# Designing a minibinder against a putative XRE-family regulator

The target is a putative transcriptional regulator of the XRE family from Maridesulfovibrio; the chain used here may be one domain of it. XRE-family proteins typically bind DNA through a helix-turn-helix. The binder is an 81-residue minibinder.

Target sequence: MNKKYDPEAARIWGVILKSIRELRSTGATLDQIGKLLGVGRDTVSRWLREERGGERTPVSDVLRYMHALSIHPADIFGEAAYPPPSEVDKQVAKILKGTADAQAWEYSDLAISTRLSEEEVKNYLEGRISFTADVLYKMCKVLSQDLSAIVERAVVLVETSSEIMSHKRSAI

The site combines several target helices and the loops beside them. One stretch runs from K3 through W13, with the charged residues K3, D6, E8 and R11 close to A9 and I12. A second, E55 to H67, offers V59, V62, L63 and M66, with R56 and R64 among them. A third, I71 to P83, adds P73, F77, A80 and A81. A binder therefore meets a greasy surface edged with charge of both signs.

Starting binder sequence: SPSVEEIESMDLDELISLFRDGDGSSELSFLVHASVERAAAEIRRDGDSEEAREYRFEARPLSFFLSFLYRYFRRRRRRRR

The predicted pose of the binder on its target:
């Protein structure tokens, strides 16, 4: 690979470096920043001097640094804190709602069992908001469903609908 | 789809390139990996609400990051079209 990095990878690394420089400007030492990030002070010094190359940092370490620096992905990508539901999210909601209805759950009972508000349960099961991993797990656990099977069913339904539409458009 | 370990072991440049070139199958991989990570995290936190809050955040950073990354490139593709 040549030494060119993806522009967005370079931008994300630049956000991390900017945050480190801001800490330095408030009086934090290289040793203090190194301890915060779980790296040696010489590593921090090198990052600030070279500015590039940090795009080769493992994703797990990048996420750890972002967490330690209080950098949220929305700060980088400019998204709203809660993205709108995908087609897969909507299909998962439909499947889970149908399952809950078949098991005779009321929203109020689900809310108690999942430790969510009744309004949150309604919004999730009516496909108005995206599931988080923990909400999806809780819903599947309460409904005695296999999370992976639910998601796979939803994905198949979305892909089948897309394939049918693509086939219809390509007909001559 | 890559596994959680495969994604976590990618460098930042490789992951961004994957999403720049990705397709719809990434949504399933993202949801499954995030759900498995979260489920494992909740199992490990058994009996400790403070640790569970910390671990929930740790278990979710990848899913949050991937969600924003996926949407970011999807928006850019639509604007360029």
């Amino acid at each position: 690979m040549n030494k060119k990095y993806d522009p967005e990878a370079a931008r994300i690394w630049g956000v991390i470096l900017k945050s480190i420089r801001e800490l330095r400007s408030t009086g934090a030492t290289l040793d203090q920043i190194g301890k915060l990030l779980g790296v040696g002070r010489d590593t921090v010094s090198r990052w600030l001097r070279e500015e590039r190359g940090g795009e080769r940092t493992p994703v797990s370490d990048v996420l750890r640094y972002m967490h330690a620096l209080s950098i949220h992905p929305a700060d980088i990508f400019g998204e709203a804190a809660y993205p709108p539901p995908s087609e897969v999210d909507k299909q998962v909601a439909k499947i889970l709602k149908g399952t809950a209805d078949a098991q005779a759950w009321e929203y109020s009972d689900l809310a108690i069992s999942t430790r969510l508000s009744e309004e949150e349960v309604k919004n999730y099961l009516e496909g108005r908001i995206s599931f988080t991993a923990d909400v999806l797990y809780k819903m599947c656990k309460v409904l005695s469903q296999d999370l992976s099977a639910i998601v796979e069913r939803a994905v198949v339904l979305v892909e089948t609908s897309s394939e049918i539409m693509s086939h219809k458009r390509s007909a001559i | 789809s890559p596994s959680v370990e495969e994604i976590e072991s990618m460098d930042l440049d490789e992951l961004i390139s994957l999403f720049r070139d990705g397709d719809g199958s990434s949504e399933l991989s993202f949801l499954v990996h995030a759900s498995v990570e979260r489920a494992a995290a909740e199992i490990r936190r058994d009996g400790d609400s403070e640790e569970a809050r910390e671990y929930r955040f740790e278990a979710r950073p990848l899913s949050f990051f991937l969600s924003f990354l996926y949407r970011y490139f999807r928006r850019r593709r639509r604007r360029r079209r």

In the starting model, three parts of the binder do the work. The loop at M10 and D11 meets V59 and R56. Helix 2 places L12, D13, L15, I16 and R20 against the first two stretches. Helix 4 lays L62, F65, F68, L69 and Y72 along the second and third. Structures and outcomes here are all computed predictions, and no experiment stands behind any of them.

Each variant below is built on the template, meaning the best design so far, and is compared with it.

## 1. D13G/L62M/F73L

D13, on the binder's helix 2, packs against the target's Y5 and E55, and its side chain hydrogen-bonds to the backbone of D6. It also shares a backbone-backbone hydrogen bond with E55. On helix 4, L62 packs against L63 and F73 against E8.

Predicted binding strength for the D13G/L62M/F73L variant is far lower than the template's, so the template stays. G13 keeps only the backbone bond to E55. M62 touches V59 as well as L63, and L73 still meets E8. The pose shifts, and I16 trades I12 for E8. A likely contributor is that glycine has no side chain to replace the aspartate's contacts, though the three edits are not separated.

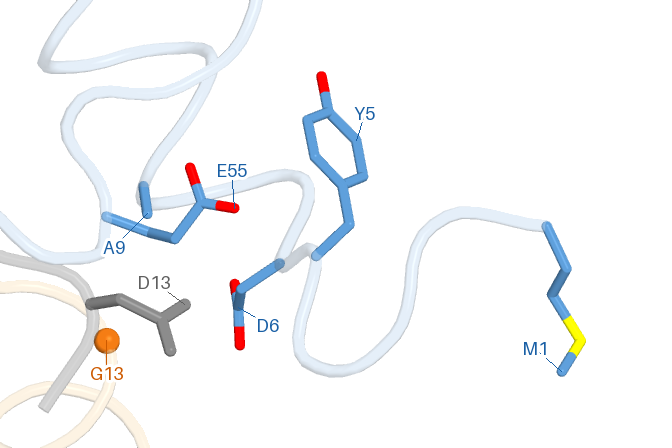
Close-up of D13G, with the old side chain in gray, the new one in orange and target residues M1, Y5, D6, A9 and E55 in blue. Only one of the repeated predictions is pictured each time, with dashes for its possible hydrogen bonds; the text goes by what most predictions agree on, which may be fewer bonds.

## 2. L15A/L28M/F73I

L15, on helix 2, packs against the target's V59. L28, on helix 3, has no steady contact with the target. F73, on helix 4, packs against E8.

L15A/L28M/F73I is predicted to be strongly unfavorable for binding, and the template is unchanged. The model no longer settles on a trustworthy placement for the binder, so there are no new contacts to read. Alanine is much smaller than leucine and may cover V59 poorly, but the result cannot be pinned on that edit.

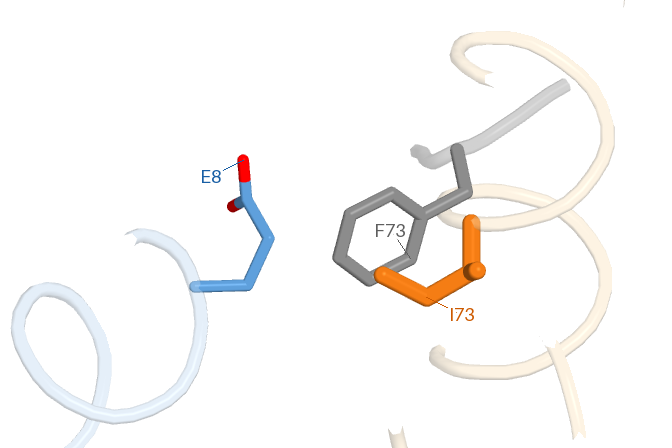
Close-up of F73I, with target residue E8.

## 3. D11P/L12V/S35A

D11, in the loop before helix 2, packs against the target's R56 and forms a salt bridge with it. L12, at the start of helix 2, packs against A9, I12, E55 and V62, and its backbone bonds with those of E55 and T57. S35, on helix 3, has no steady contact.

Scored as D11P/L12V/S35A, the variant gets a predicted verdict of loss, a plain one, and the template stays. P11 still packs against R56 but has no salt bridge. V12 keeps E55 and V62, loses A9 and I12, and retains only the backbone bond to T57. A35 touches nothing steadily. The pose shifts and D13 swings to R56, forming a salt bridge there while giving up Y5 and D6. Proline's lack of charge and valine's smaller size probably both cost something.

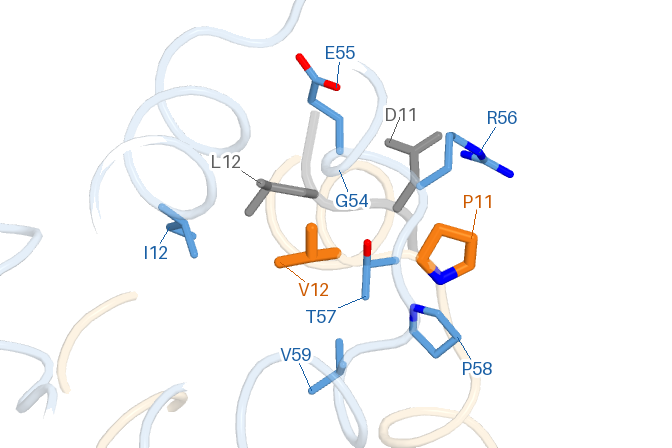
Close-up of L12V and D11P, with target residues I12, G54, E55, R56, T57, P58 and V59.

## 4. F57Y/F64A/S67I

All three positions lie on helix 4. F57 and S67 have no steady contact with the target, and F64 only grazes P73.

The model says F57Y/F64A/S67I strengthens the predicted interface, by a plain margin, and this variant becomes the template. Y57 and I67 still show no steady contact, and A64 only grazes P73. The pose shifts, but the contacts at the edited positions do not explain the gain.

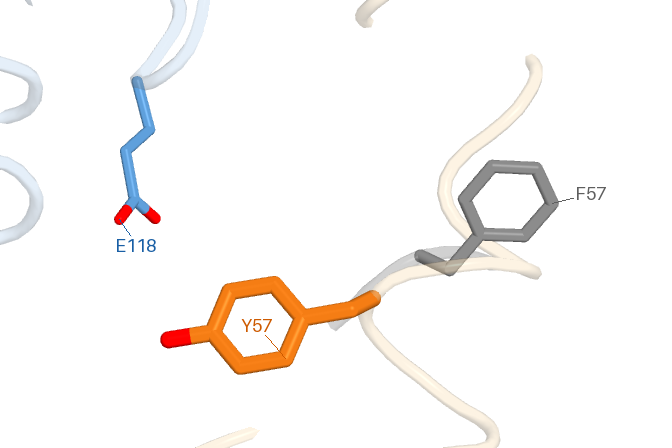
Close-up of F57Y, with the old binder laid onto the new pose and target residue E118.

## 5. I16V/E58V/P61A

I16, on helix 2, packs against the target's D6, E8, A9 and I12. On helix 4, E58 has no steady contact and P61 packs against L63.

For the I16V/E58V/P61A mutant, predicted target binding is plainly enhanced, and it replaces the template. V16 makes fewer contacts, keeping D6 and A9. V58 now packs against L63 and R64, while A61 lightly touches L63, P73 and F77. The pose shifts: L12 gains W13, E54 gains H67 and Y57 gains M66, while F65 loses L63 and M66 and F68 loses P73. Valine's nonpolar side chain at 58 suits L63 better than a charged glutamate would, which may be part of the gain.

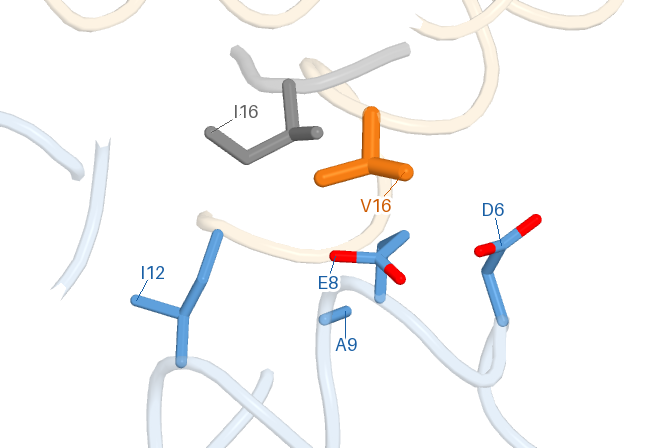
Close-up of I16V, with target residues D6, E8, A9 and I12.

## 6. E5D/D11S/D13N

E5, on helix 1, has no steady contact. D11 packs against the target's R56 and forms a salt bridge with it. In the current template D13 does more than at the start: a salt bridge with K3, packing against Y5, A9 and E55, a side-chain hydrogen bond to the backbone of D6, and the backbone bond with E55.

Predicted binding strength for the E5D/D11S/D13N variant is far lower than the template's, which stays in place. D5 remains without contact, and S11 only packs against R56. N13 keeps its packing and hydrogen-bonds to the backbones of both K4 and D6, but its salt bridge is gone. The pose shifts, L12 loses W13, and Y57 loses M66 and its hydrogen bond to the backbone of I71. Neither serine nor asparagine carries the negative charge that pairs with R56 or K3, a plausible part of the drop.

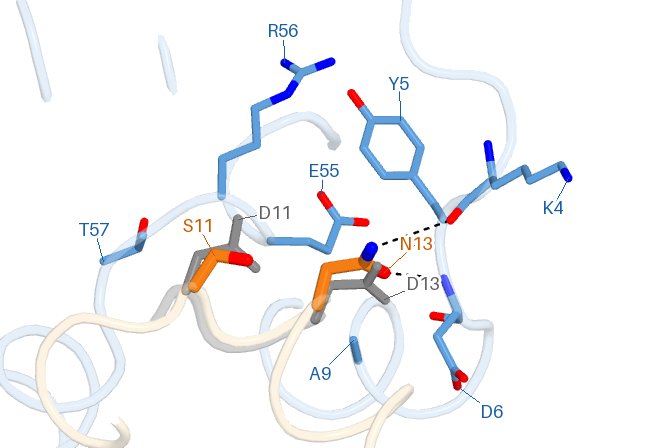
Close-up of D13N and D11S, with the old binder laid onto the new pose and target residues K4, Y5, D6, A9, E55, R56 and T57.

## 7. S17Q/S63A/F68Y

S17, on helix 2, and S63, on helix 4, have no steady contact. F68, also on helix 4, packs against the target's F77.

S17Q/S63A/F68Y is predicted to be strongly unfavorable for binding, so the template carries on. Q17 still finds no partner and A63 only brushes A133. Y68 keeps F77 and adds hydrogen bonds to E8 and R11. The pose shifts, however, and D11 loses its salt bridge with R56, L12 loses W13 and D13 loses Y5. The new polar contacts seem not to make up for those losses.

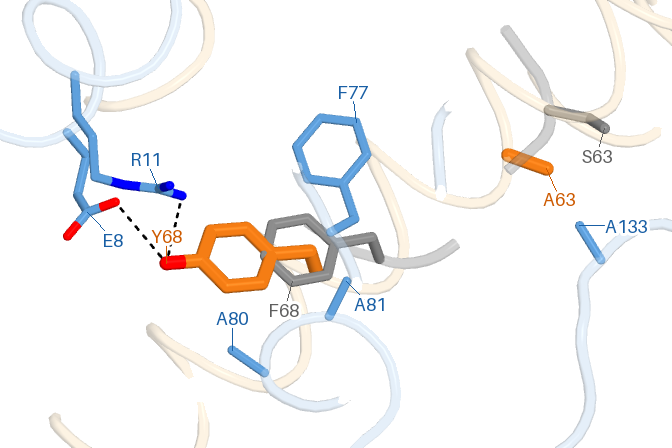
Close-up of F68Y and S63A, with the old binder laid onto the new pose and target residues E8, R11, F77, A80, A81 and A133.

## 8. D11S/D13N/S17Q

D11 holds the target's R56 by packing and a salt bridge. D13 pairs with K3, packs against Y5, A9 and E55, and hydrogen-bonds to the D6 backbone. S17 has no steady contact.

Scored as D11S/D13N/S17Q, the variant has a predicted verdict of loss, plain in size, and the template stays. S11 still packs against R56, and N13 keeps everything except the salt bridge with K3. Q17 gains packing against D6, while A64 loses F77. As both lost salt bridges depended on an aspartate's charge, their absence is a reasonable suspect.

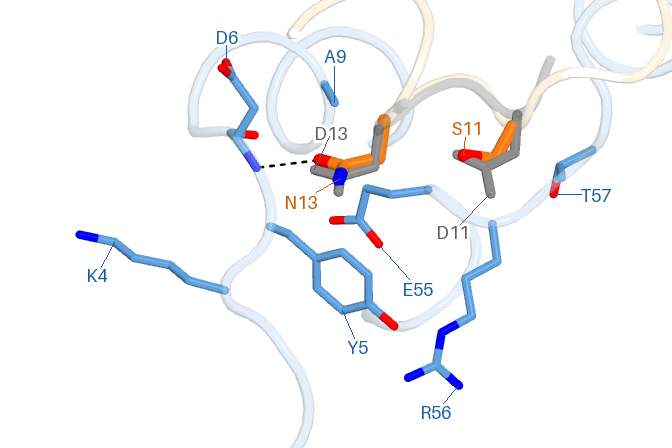
Close-up of D13N and D11S, with target residues K4, Y5, D6, A9, E55, R56 and T57.

## 9. M10L/D13N/F68Y

M10, in the loop before helix 2, meets the target through a backbone-backbone hydrogen bond with V59. D13 has the contacts described above, including the salt bridge with K3. F68 packs against F77.

The model says M10L/D13N/F68Y leaves the predicted interface about as strong as before, and the template is kept. L10 retains the backbone bond. N13 loses only the salt bridge. Y68 packs against E8 and F77 and hydrogen-bonds to E8 and R11, while Y72 loses its own hydrogen bond to E8. Tyrosine's polar contacts may offset the missing charge at 13.

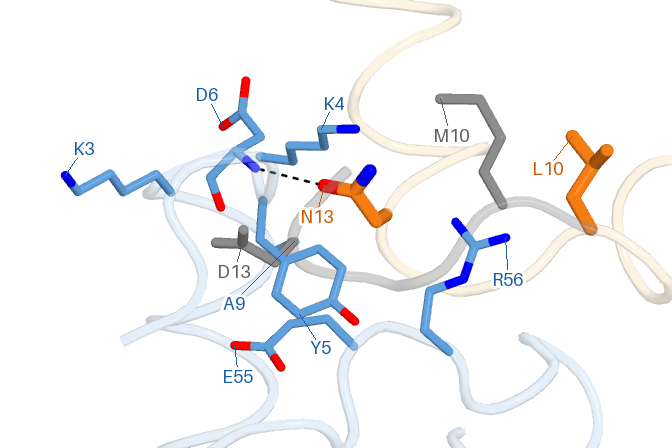
Close-up of D13N and M10L, with target residues K3, K4, Y5, D6, A9, E55 and R56.

## 10. V16A/R20Y/I67M

On helix 2, V16 packs against the target's D6 and A9, and R20 forms a salt bridge with D6. On helix 4, I67 now packs against A80.

For the V16A/R20Y/I67M mutant, predicted target binding is greatly diminished, and the template stands. The binder's placement is too uncertain for new contacts to be read. Tyrosine cannot supply the positive charge that R20 offers D6, which may matter here, but the edits were only tried together.

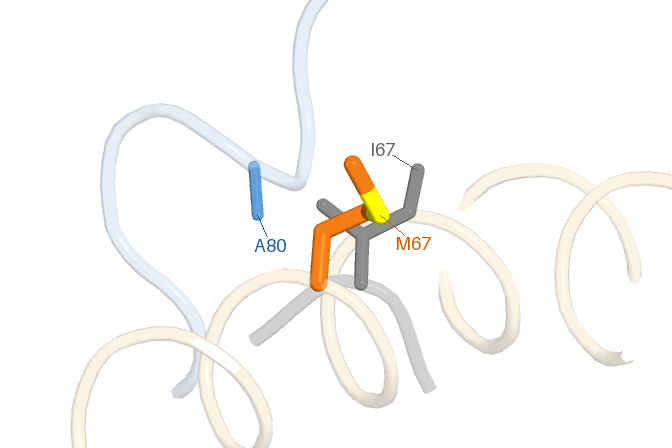
Close-up of I67M, with the variant laid onto the earlier design's pose and target residue A80.

## 11. D11S/R60H/F73A

D11 packs against and pairs with the target's R56. R60, on helix 4, uses its side chain to hydrogen-bond to the backbone of A81. F73, further along that helix, only grazes D6.

Predicted binding strength for the D11S/R60H/F73A variant is lower than the template's, which is retained. S11 packs against R56 without a salt bridge. H60 keeps the bond to A81 and adds packing against P73 and T132, and A73 has no steady contact. Y72 loses its hydrogen bond to E8, while D48 gains contacts with Y137 and K141. Because H60 holds its bond, the uncharged serine facing R56 looks the likelier weakness.

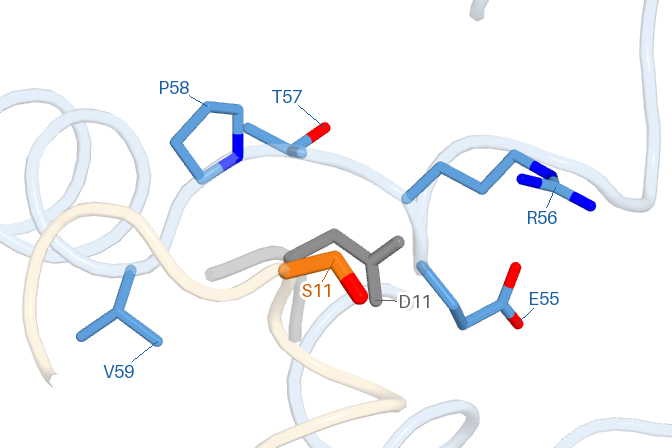
Close-up of D11S, with the old binder laid onto the new pose and target residues E55, R56, T57, P58 and V59.

## 12. L15K/L62I/F73E

L15, on helix 2, packs against the target's V59. L62, on helix 4, packs against L63, and F73 grazes D6.

L15K/L62I/F73E is predicted to be strongly unfavorable for binding, and the template is unchanged. No dependable pose emerges, so the new contacts are unknown. Lysine's charge is a poor match for nonpolar V59, and glutamate would bring negative charge near D6; either could contribute.

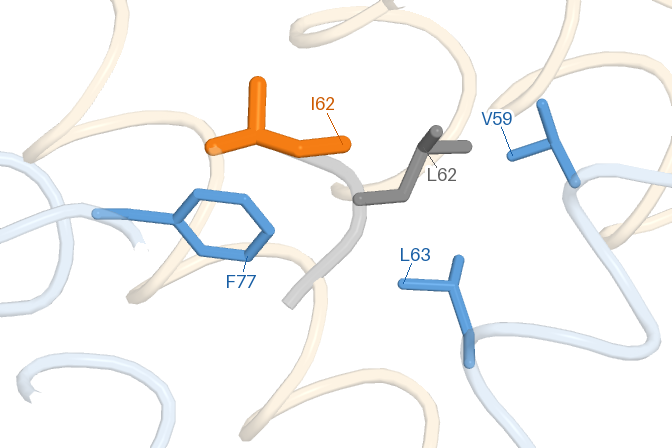
Close-up of L62I, with the variant laid onto the earlier design's pose and target residues V59, L63 and F77.

## 13. A61E/F65M/F68I

All three sit on helix 4. A61 lightly touches the target's L63, P73 and F77. F65 packs against I12, V59 and F77, and F68 against F77.

Scored as A61E/F65M/F68I, the variant draws a predicted verdict of heavy loss, and the template stays. E61 still grazes L63 and P73. M65 moves to L63, M66 and P73, and I68 packs against P73, A74 and F77. The pose shifts, with L12 losing W13, E54 losing H67 and the backbone of E8 losing its bond to S60. Contacts remain plentiful, but two aromatic rings near F77 are gone, which may be part of the cost.

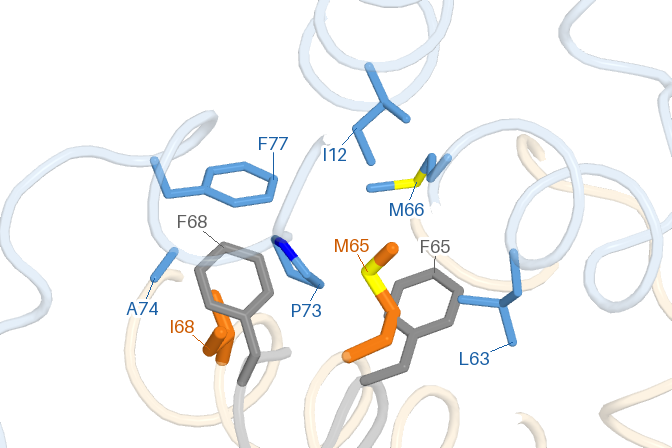
Close-up of F68I and F65M, with the old binder laid onto the new pose and target residues I12, L63, M66, P73, A74 and F77.

## 14. E54A/R60A/F73E

E54, on helix 4, packs against the target's R64 and H67. R60 hydrogen-bonds to the backbone of A81, and F73 grazes D6.

The model says E54A/R60A/F73E greatly weakens the predicted interface, and the template is kept. The binder cannot be placed reliably, so nothing can be said of new contacts. Alanine's side chain cannot hydrogen-bond, so R60's link to A81 has no substitute; this may be one cause among several.

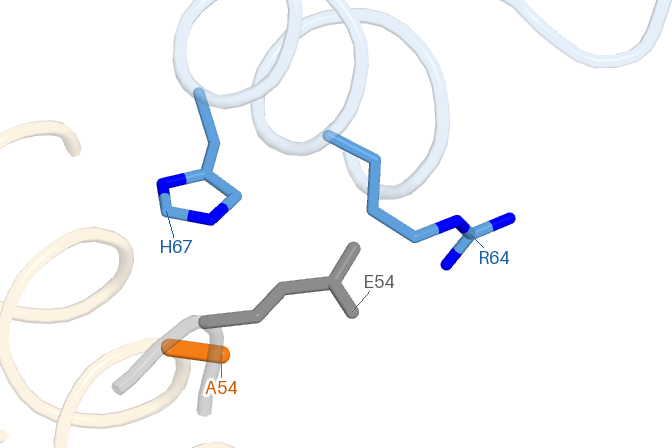
Close-up of E54A, with the variant laid onto the earlier design's pose and target residues R64 and H67.

## 15. D11F/D13N/F65L

D11 packs against and pairs with the target's R56. D13 pairs with K3 and holds Y5, A9, E55 and the D6 backbone. F65 packs against I12, V59 and F77.

For the D11F/D13N/F65L mutant, predicted target binding is greatly diminished, and the template remains. Again the pose is unreliable and contacts cannot be compared. Phenylalanine has no charge to pair with R56, a likely handicap, though F65L may also count.

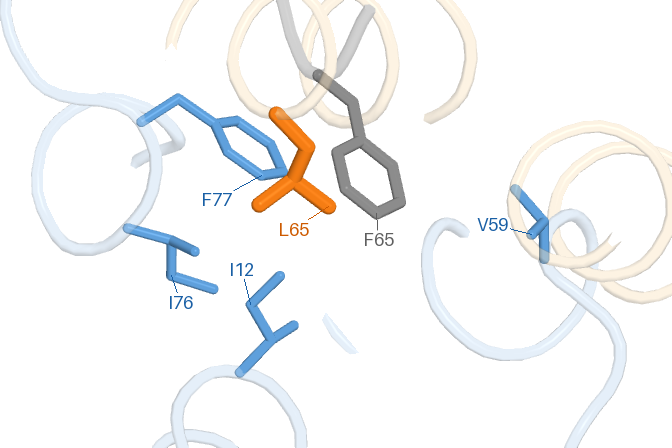
Close-up of F65L, with the variant laid onto the earlier design's pose and target residues I12, V59, I76 and F77.

## 16. D11E/R20Q/R71Q

D11 packs against and pairs with the target's R56, and R20 pairs with D6. R71, on helix 4, only grazes A80.

Predicted binding strength for the D11E/R20Q/R71Q variant is far lower than the template's, which stays. E11 packs against R56 but forms its salt bridge with K3 instead. Q20 only grazes D6 and E8, and Q71 grazes P83. The pose shifts, L12 loses A9 and W13, and D13 loses Y5. Glutamate keeps the charge but is longer than aspartate, and glutamine has no charge for D6; both changes may hurt.

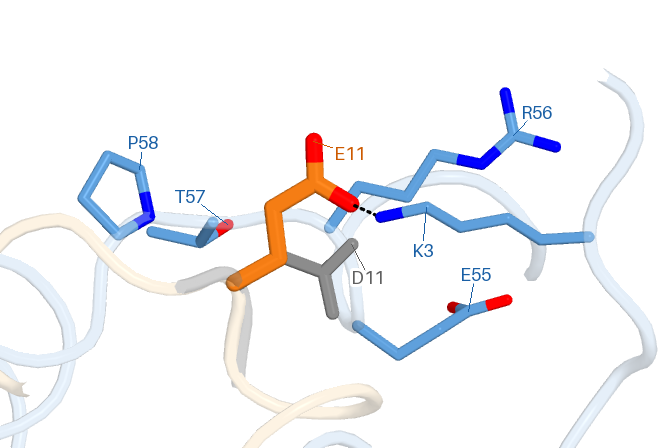
Close-up of D11E, with the old binder laid onto the new pose and target residues K3, E55, R56, T57 and P58.

## The final design

The overall best is the variant from the fifth trial, which carries I16V, F57Y, E58V, P61A, F64A and S67I relative to the start. It is predicted to bind far better than the starting design, and its modelled interface is confident.

Final binder sequence: SPSVEEIESMDLDELVSLFRDGDGSSELSFLVHASVERAAAEIRRDGDSEEAREYRYVARALSAFLIFLYRYFRRRRRRRR

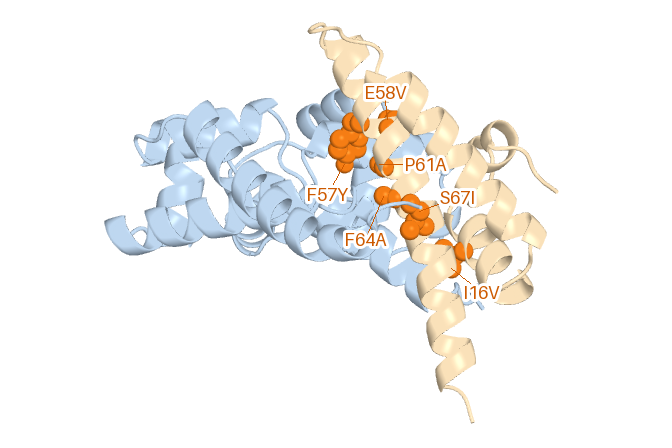
The whole final complex, with the target in pale blue, the binder in pale orange and the side chains that differ from the start as orange spheres.

## What this target wants from a binder

The predictions favor a short acidic residue at 11, facing R56. Proline, serine, phenylalanine and even glutamate there all appear in weaker variants, though never alone. At 13, aspartate reaches K3, Y5 and the D6 backbone. Asparagine keeps most of this and appears once in a variant level with the template, so the charge looks helpful rather than essential; glycine keeps far less. R20 adds a positive charge for D6.

Between these, the surface wants nonpolar side chains: leucine at 12 and 15, and valine at 16. On helix 4, V58 and L62 cover L63, while F65 and F68 meet F77. Tyrosine at 68 gives mixed results, so its extra hydrogen bonds are no guarantee. E54 near R64 and H67, and R60 at the A81 backbone, are sensible to keep, on thinner evidence.

What to avoid, as far as these predictions go, is removing charge opposite R56 or D6, putting charge against V59, or trimming the nonpolar residues of helix 2 too far. Position 73 touches the target only weakly in the final design, and none of its replacements appears in an improved variant. Since edits always came in threes, each lesson is a lead to test singly.